The starting design is an 82-residue helical minibinder set against a PX domain-containing protein from Polyneoptera. Its second helix lies across the target and makes most of the contacts, with help from the third.

Target sequence: MTQIYIPRYRLADEPPGKPHYVYVVEVLEGGKHHRIERRYSAFHCLHRELRKCYSTPLFPPKRVRSCQPKVLERRRQSLEQYLQAMLRFGPSRAQVLAFLGVKKLKGSLE

Starting binder: SKVIEMFKRLVEENYQELKAAVESGMPQEDLEHLLDDIVSDIYASFELLFRRNPGLKNAAQIAVEFEALMSKAQDRFEKAIN

Co-folded model of the target and the binder:
Amino acid sequence: MTQIYIPRYRLADEPPGKPHYVYVVEVLEGGKHHRIERRYSAFHCLHRELRKCYSTPLFPPKRVRSCQPKVLERRRQSLEQYLQAMLRFGPSRAQVLAFLGVKKLKGSLE
Amino acid sequence: SKVIEMFKRLVEENYQELKAAVESGMPQEDLEHLLDDIVSDIYASFELLFRRNPGLKNAAQIAVEFEALMSKAQDRFEKAIN
């Protein structure tokens, strides 16, 4: 059973790319942990694919007139809920697992 | 200030990118996300500047001016795509 959490965001400042924010995704599978980091636009790409096929939860709003920490925190919470819902929804599970970088074993539970 | 003038130029460069995307026929939903990415990346650059310059004089004043700049910039960006 795969579970995920998005405990925080952080500033990604590693060269050669320009600075940007990423959301830290903790992935729990079979008692093992791994971590991935994704920027907002990667989640949006996943959402675009999923909404072609399924009813999805509300994806975080395009724009918020708030201070930047509140924008990032609101997105963190909403992206976490979105990803958890689409991971638990059977038909989208494989696409979400691919987004999470989880290797799939043939014949494993999904 | 010199810092604020640098960010004014960055805002202008990103405004031109957004306008080019509009002119190329980018769908509205994609424009809205491009706008969000632009704003977020400018804020990330600003945070990095402060992180790399911990002794920056007038940091609080600069932050106030930056927020004013970004409020105006967001209005411009929204008008460009709507």
């Amino acid at each position: 059973m795969t579970q995920i959490y998005i405990p925080r965001y952080r500033l990604a400042d590693e060269p050669p790319g320009k600075p940007h924010y990423v959301y830290v995704v903790e992935v729990l599978e079979g008692g093992k942990h791994h971590r991935i980091e994704r920027r907002y636009s990667a989640f949006h790409c996943l959402h675009r694919e999923l909404r072609k096929c399924y009813s999805t939860p509300l994806f975080p709003p395009k724009r918020v007139r708030s201070c930047q920490p509140k924008v990032l925190e609101r997105r963190r919470q909403s992206l976490e809920q979105y990803l958890q819902a689409m991971l638990r929804f059977g038909p989208s599970r494989a696409q979400v697992l691919a987004f999470l970088g989880v290797k799939k074993l043939k014949g494993s539970l999904e | 200030s010199k810092v604020i003038e640098m960010f004014k130029r960055l805002v202008e460069e990103n405004y031109q990118e957004l306008k080019a995307a509009v002119e190329s026929g980018m769908p509205q939903e994609d424009l809205e996300h491009l706008l969000d990415d632009i704003v977020s990346d400018i804020y990330a650059s600003f945070e990095l500047l402060f992180r790399r310059n911990p002794g920056l004089k007038n940091a609080a004043q600069i932050a106030v001016e930056f927020e004013a700049l970004m409020s105006k910039a967001q209005d411009r960006f929204e008008k460009a795509i709507n």

One end of binder helix 2 offers acidic side chains to target Arg48, Arg51 and Arg75, while the other rests on target Leu11, Pro19 and Tyr21. All structures and effects on binding described here are computed, not measured. Each round alters the baseline, the best design so far, and only an improvement is carried forward.

Problem: Binder Gln74, on helix 3, rests against target Arg65. What does Q74R do?

Solution: Predicted affinity decreases sharply. No reliable bound arrangement emerges, perhaps because the new arginine and target Arg65 repel each other.

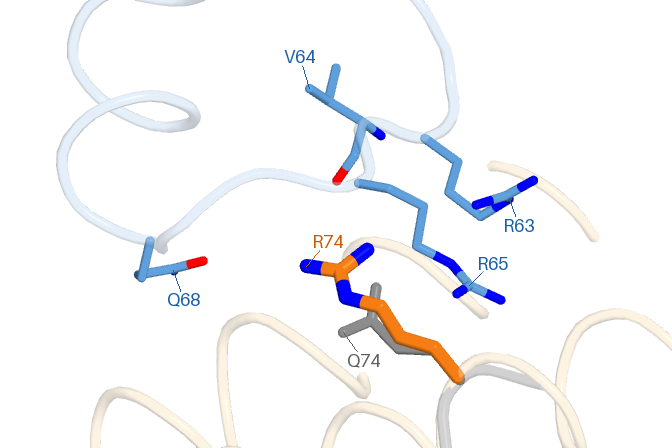
Q74R laid onto the earlier pose, with the old side chain gray, the new one orange, and target Arg63, Val64, Arg65 and Gln68 blue. Only one of the repeated predictions is pictured each time, with dashes for its possible hydrogen bonds; the description keeps to bonds found in a majority of the models.

Problem: Binder Asp37, on helix 2, only grazes target Arg39, Tyr40 and Ser41. How does D37W fare?

Solution: The modelled interaction gets much weaker. The binder sits differently, with its tryptophan against target Leu58 through Pro61, Arg74 and Ser78. The original polar site probably cannot accommodate the ring.

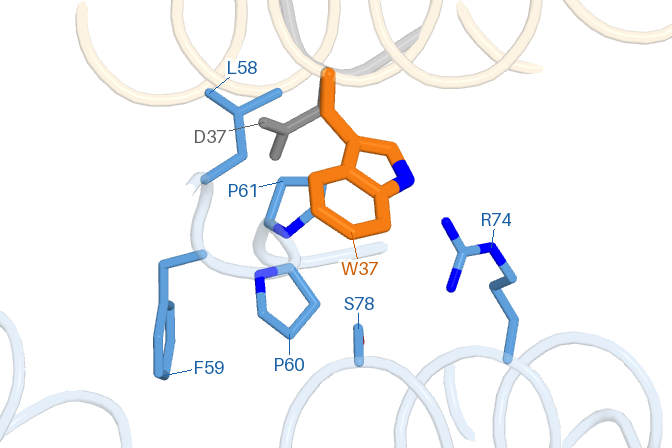
D37W with the old binder laid onto the new pose, near target Leu58 through Pro61, Arg74 and Ser78.

Problem: On binder helix 2, His33 hydrogen-bonds to target Tyr40 and His44 and touches target Phe59, while Tyr43 leans on target Gln68. What follows from H33N/Y43W?

Solution: Predicted binding is stronger, making this the baseline. Binder Asn33 keeps the bond to target His44, Trp43 still meets target Gln68, and binder Glu29 gains a salt bridge to target Arg48. This round cannot credit either substitution alone.

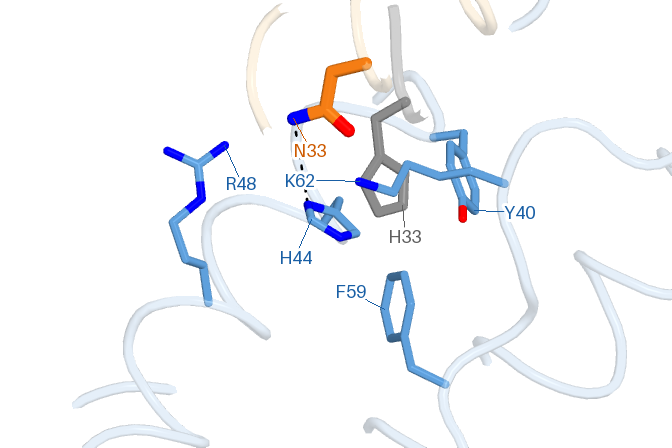
H33N among target Tyr40, His44, Phe59 and Lys62.

Problem: Binder Asn33 bonds to target His44, and Asp41, further along the same binder helix, pairs with target Arg39. What about N33D/D41E?

Solution: Predicted affinity decreases steeply, and the binder cannot be placed with confidence. Either the added charge or the longer side chain could be responsible.

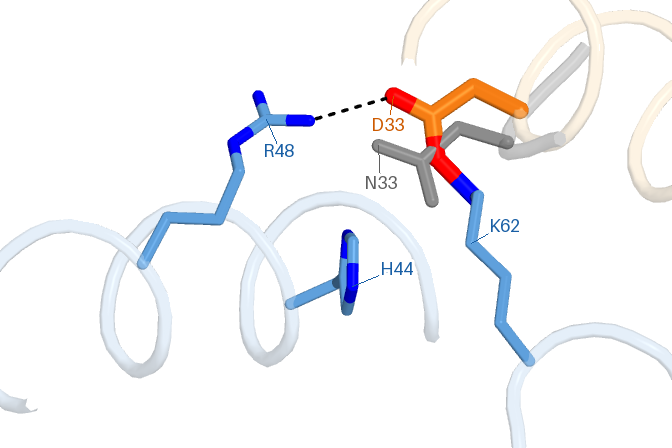
N33D near target His44, Arg48 and Lys62.

Problem: What does D41E alone do, given binder Asp41's salt bridge to target Arg39?

Solution: Predicted binding is essentially unchanged, so the baseline stays. Glutamate reaches both target Arg39 and Lys18, while other contacts come and go. This implicates N33D in the previous round, possibly through crowding of negative charges on the binder.

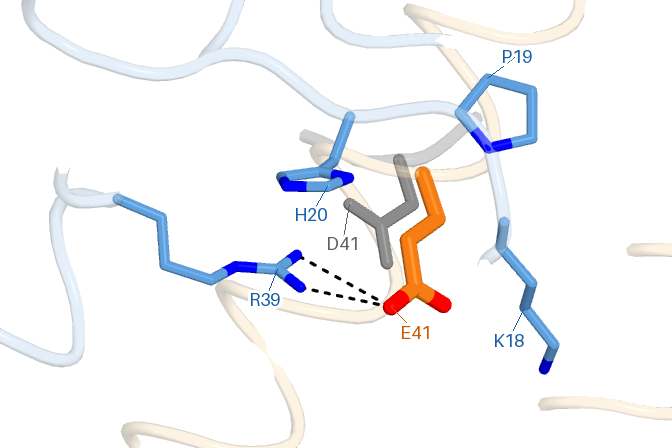
D41E beside target Lys18, Pro19, His20 and Arg39.

Problem: Binder Ser45, on helix 2, just brushes target Pro19. Does S45W matter?

Solution: The modelled interaction holds about level. Tryptophan also only skims the proline, suggesting that its bulk lies outside the interface.

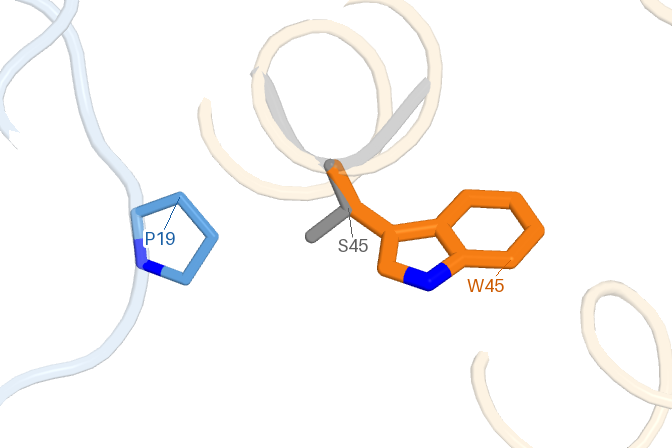
S45W beside target Pro19.

Problem: Binder Asp37 now forms a salt bridge with target Arg39 and a hydrogen bond with target Ser41. On binder helix 3, Glu78 pairs with target Arg65. What comes of D37M/E78Y?

Solution: Predicted binding is far weaker, with no dependable pose. Removing two acids that face arginines is a plausible cause, though their shares cannot be separated.

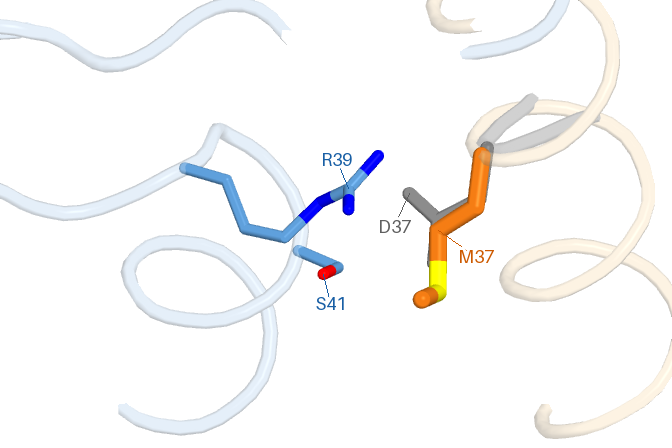
D37M laid onto the earlier pose, near target Arg39 and Ser41.

Problem: Binder Asp36 touches target Tyr40, bonds to the target's Arg63 backbone and pairs with its Arg75. Its neighbor Asp37 engages target Arg39 and Ser41. How does D36L/D37E compare?

Solution: The modelled interaction gets weaker. Leucine lies against target Tyr40 and Lys62 without the polar links, and glutamate keeps the bond to target Ser41 but loses the salt bridge. Either loss may contribute.

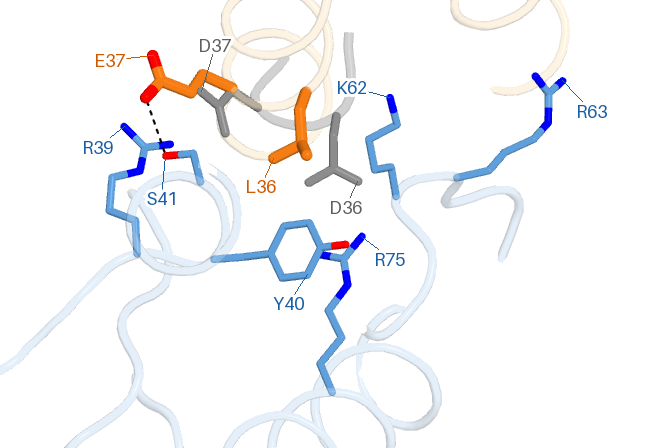
D36L/D37E among target Arg39, Tyr40, Ser41, Lys62, Arg63 and Arg75.

Problem: Binder Asp30, early in helix 2, pairs with target Arg48. What happens with D30Y?

Solution: Predicted affinity decreases. Tyrosine finds no lasting partner, and binder Glu32 loses its salt bridge to target Lys62. Charge seems more useful here than aromatic surface.

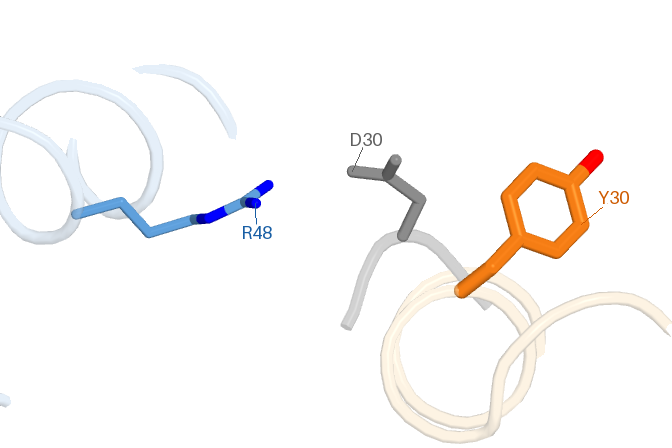
D30Y beside target Arg48.

Problem: Binder Ala44, on helix 2, nestles against target Pro19, His20 and Tyr21. What would you expect of A44D?

Solution: Predicted binding is much weaker, and no convincing complex forms. Burying a larger, charged group against these rings probably costs both room and hydration.

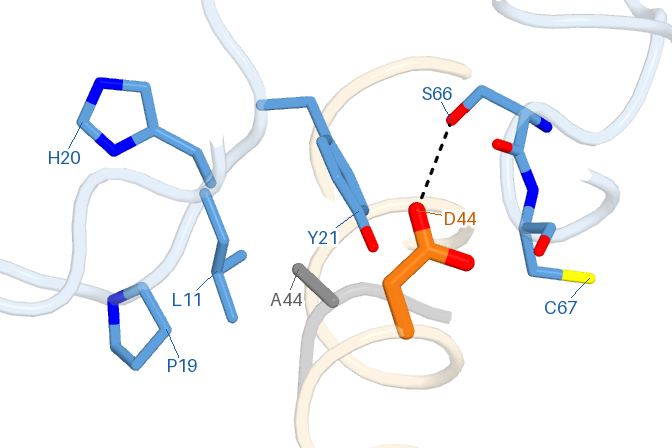
A44D among target Leu11, Pro19, His20 and Tyr21.

Problem: Binder Asn14, on helix 1, scarcely reaches target Lys18, and binder Trp43 rests on target Gln68. Where does N14H/W43A lead?

Solution: The modelled interaction gets weaker. Histidine remains peripheral, while alanine loses the glutamine contact and only grazes target Tyr21 and Cys67. The missing ring is the likelier cause, though it is not tested alone.

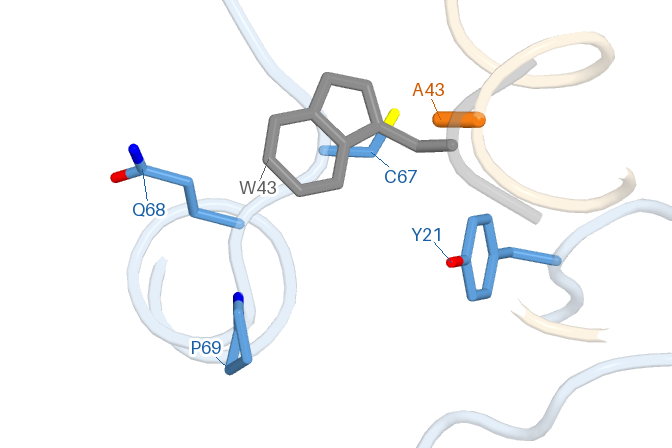
W43A near target Tyr21, Cys67, Gln68 and Pro69.

Problem: Binder Glu47, on helix 2, lies against target Leu11 and Tyr21 and hydrogen-bonds to the latter. What does E47L bring?

Solution: A large decrease in predicted affinity follows. Leucine touches only target Tyr21 and cannot hydrogen-bond through its side chain, which suggests that this largely nonpolar patch still needs a polar partner.

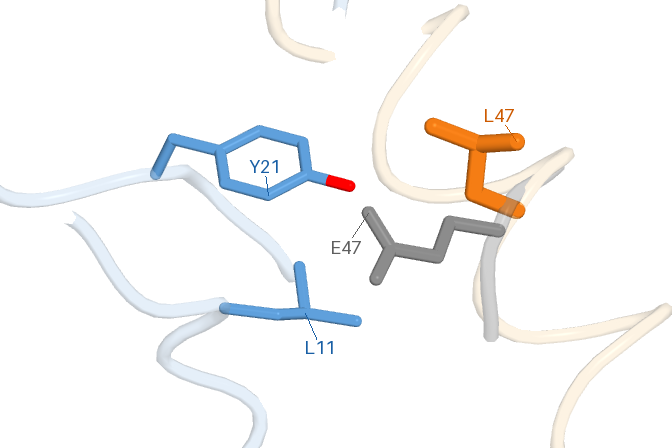
E47L beside target Leu11 and Tyr21.

Problem: Binder Ser40, midway along helix 2, lightly touches target Tyr21 and Gln68. How does S40D fare?

Solution: Predicted binding is far weaker, leaving no trustworthy pose. The old contacts explain little, but space near the target may be too tight for a carboxylate.

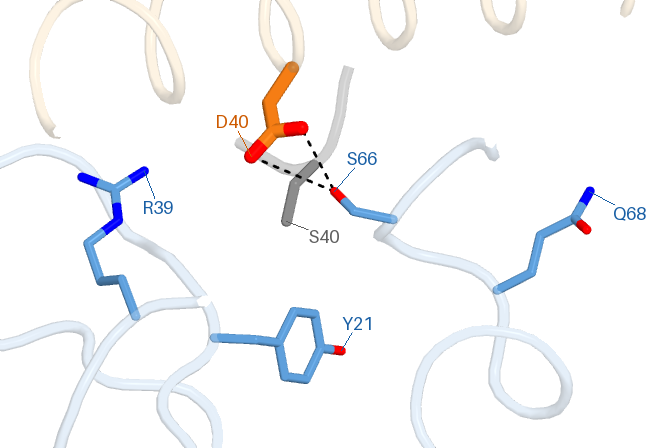
S40D among target Tyr21, Arg39, Ser66 and Gln68.

Problem: Binder Trp43 leans on target Gln68. What happens when W43Y restores the starting residue?

Solution: Predicted affinity increases, and the substitution joins the baseline. Tyrosine keeps the same contact, while binder Gln74 shifts its hydrogen bond from the target's Arg63 backbone to its Arg65, which does not clearly explain the gain. Only H33N now differs from the start, so it accounts for the progress.

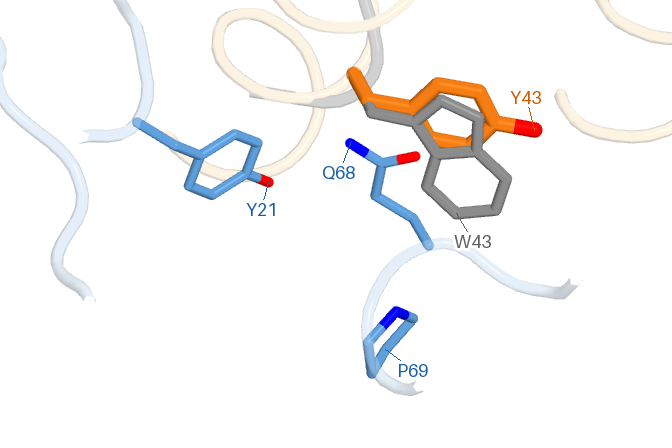
W43Y near target Tyr21, Gln68 and Pro69.

Problem: Binder Asn33 now touches target His44 and hydrogen-bonds to target Lys62. What does N33L do?

Solution: The modelled interaction gets stronger, giving a new baseline. Leucine fits against both target residues. A compact nonpolar group may suit the histidine ring and the lysine's carbon chain better than the polar residues tried here.

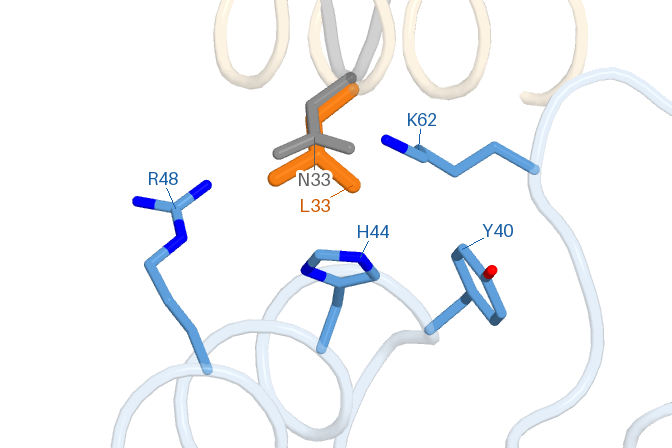
N33L among target Tyr40, His44, Arg48 and Lys62.

Problem: Binder Ser40 still just brushes target Tyr21 and Gln68. What about S40G?

Solution: Predicted affinity hardly moves, and serine stays. Glycine grazes the same residues, so the hydroxyl seems dispensable at a site that takes small, neutral residues.

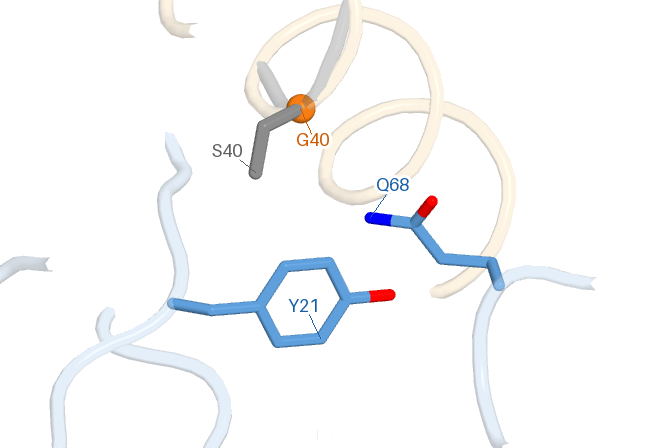
S40G beside target Tyr21 and Gln68.

Problem: On binder helix 2, Glu29 touches target His44 and pairs with target Arg48, Arg51 and Lys62, while Leu35 rests on target Arg63. How does E29D/L35M compare?

Solution: Predicted binding is about the same, and neither substitution is kept. Aspartate retains the bridges to target Arg48 and Lys62, and methionine still meets target Arg63. Preserving each position's character apparently suffices.

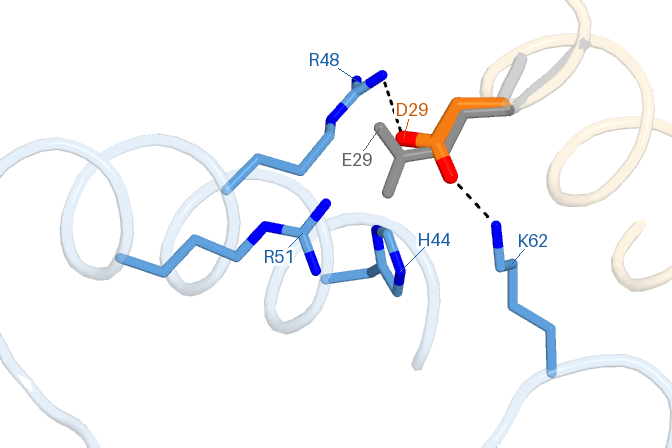
E29D among target His44, Arg48, Arg51 and Lys62.

Problem: Binder Arg52, late in helix 2, forms a salt bridge with target Asp13. What follows from R52I?

Solution: The modelled interaction gets much weaker. Isoleucine has no stable partner, and binder Leu35, Asp36 and Tyr43 also lose contacts. The bridge may help hold the whole helix in position.

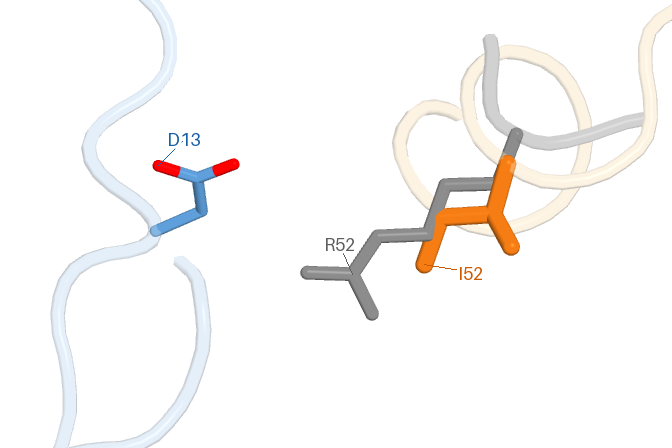
R52I beside target Asp13.

The best design is the one from the N33L round. It differs from the start only by H33L, yet its predicted binding is far stronger, and its interface is modelled with confidence.

Final binder: SKVIEMFKRLVEENYQELKAAVESGMPQEDLELLLDDIVSDIYASFELLFRRNPGLKNAAQIAVEFEALMSKAQDRFEKAIN

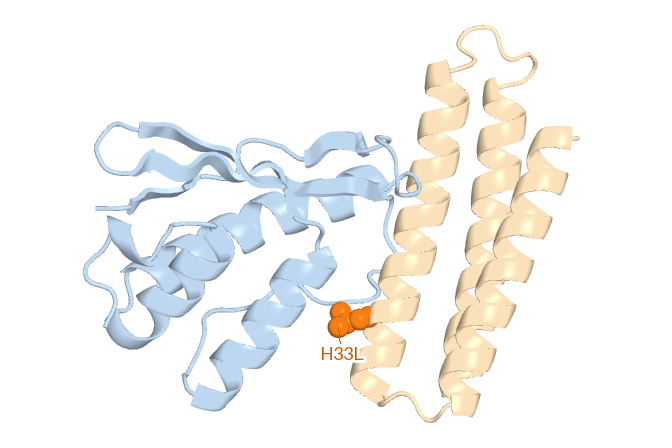
The final complex, with the target pale blue, the binder pale orange and the H33L side chain as orange spheres.

What does this target want? The predictions favor an acidic binder face matched to its basic surface: Glu29 and Asp30 toward target Arg48, Asp36 toward target Arg75, Asp37 and Asp41 toward target Arg39, and Asp75 and Glu78 toward target Arg65 and Arg63. Amid these charges, they favor leucine at binder position 33. Further along the binder, they favor tyrosine at 43, small neutral residues at 40 and 44, Glu47 bonded to target Tyr21, and Arg52 paired with target Asp13.

They disfavor replacing the binder's paired charges or Glu47 with hydrophobic groups, putting a bulky ring at 37, or placing arginine at 74. Nor do they reward negative charge everywhere: aspartate is best avoided at binder positions 40 and 44, and probably at 33.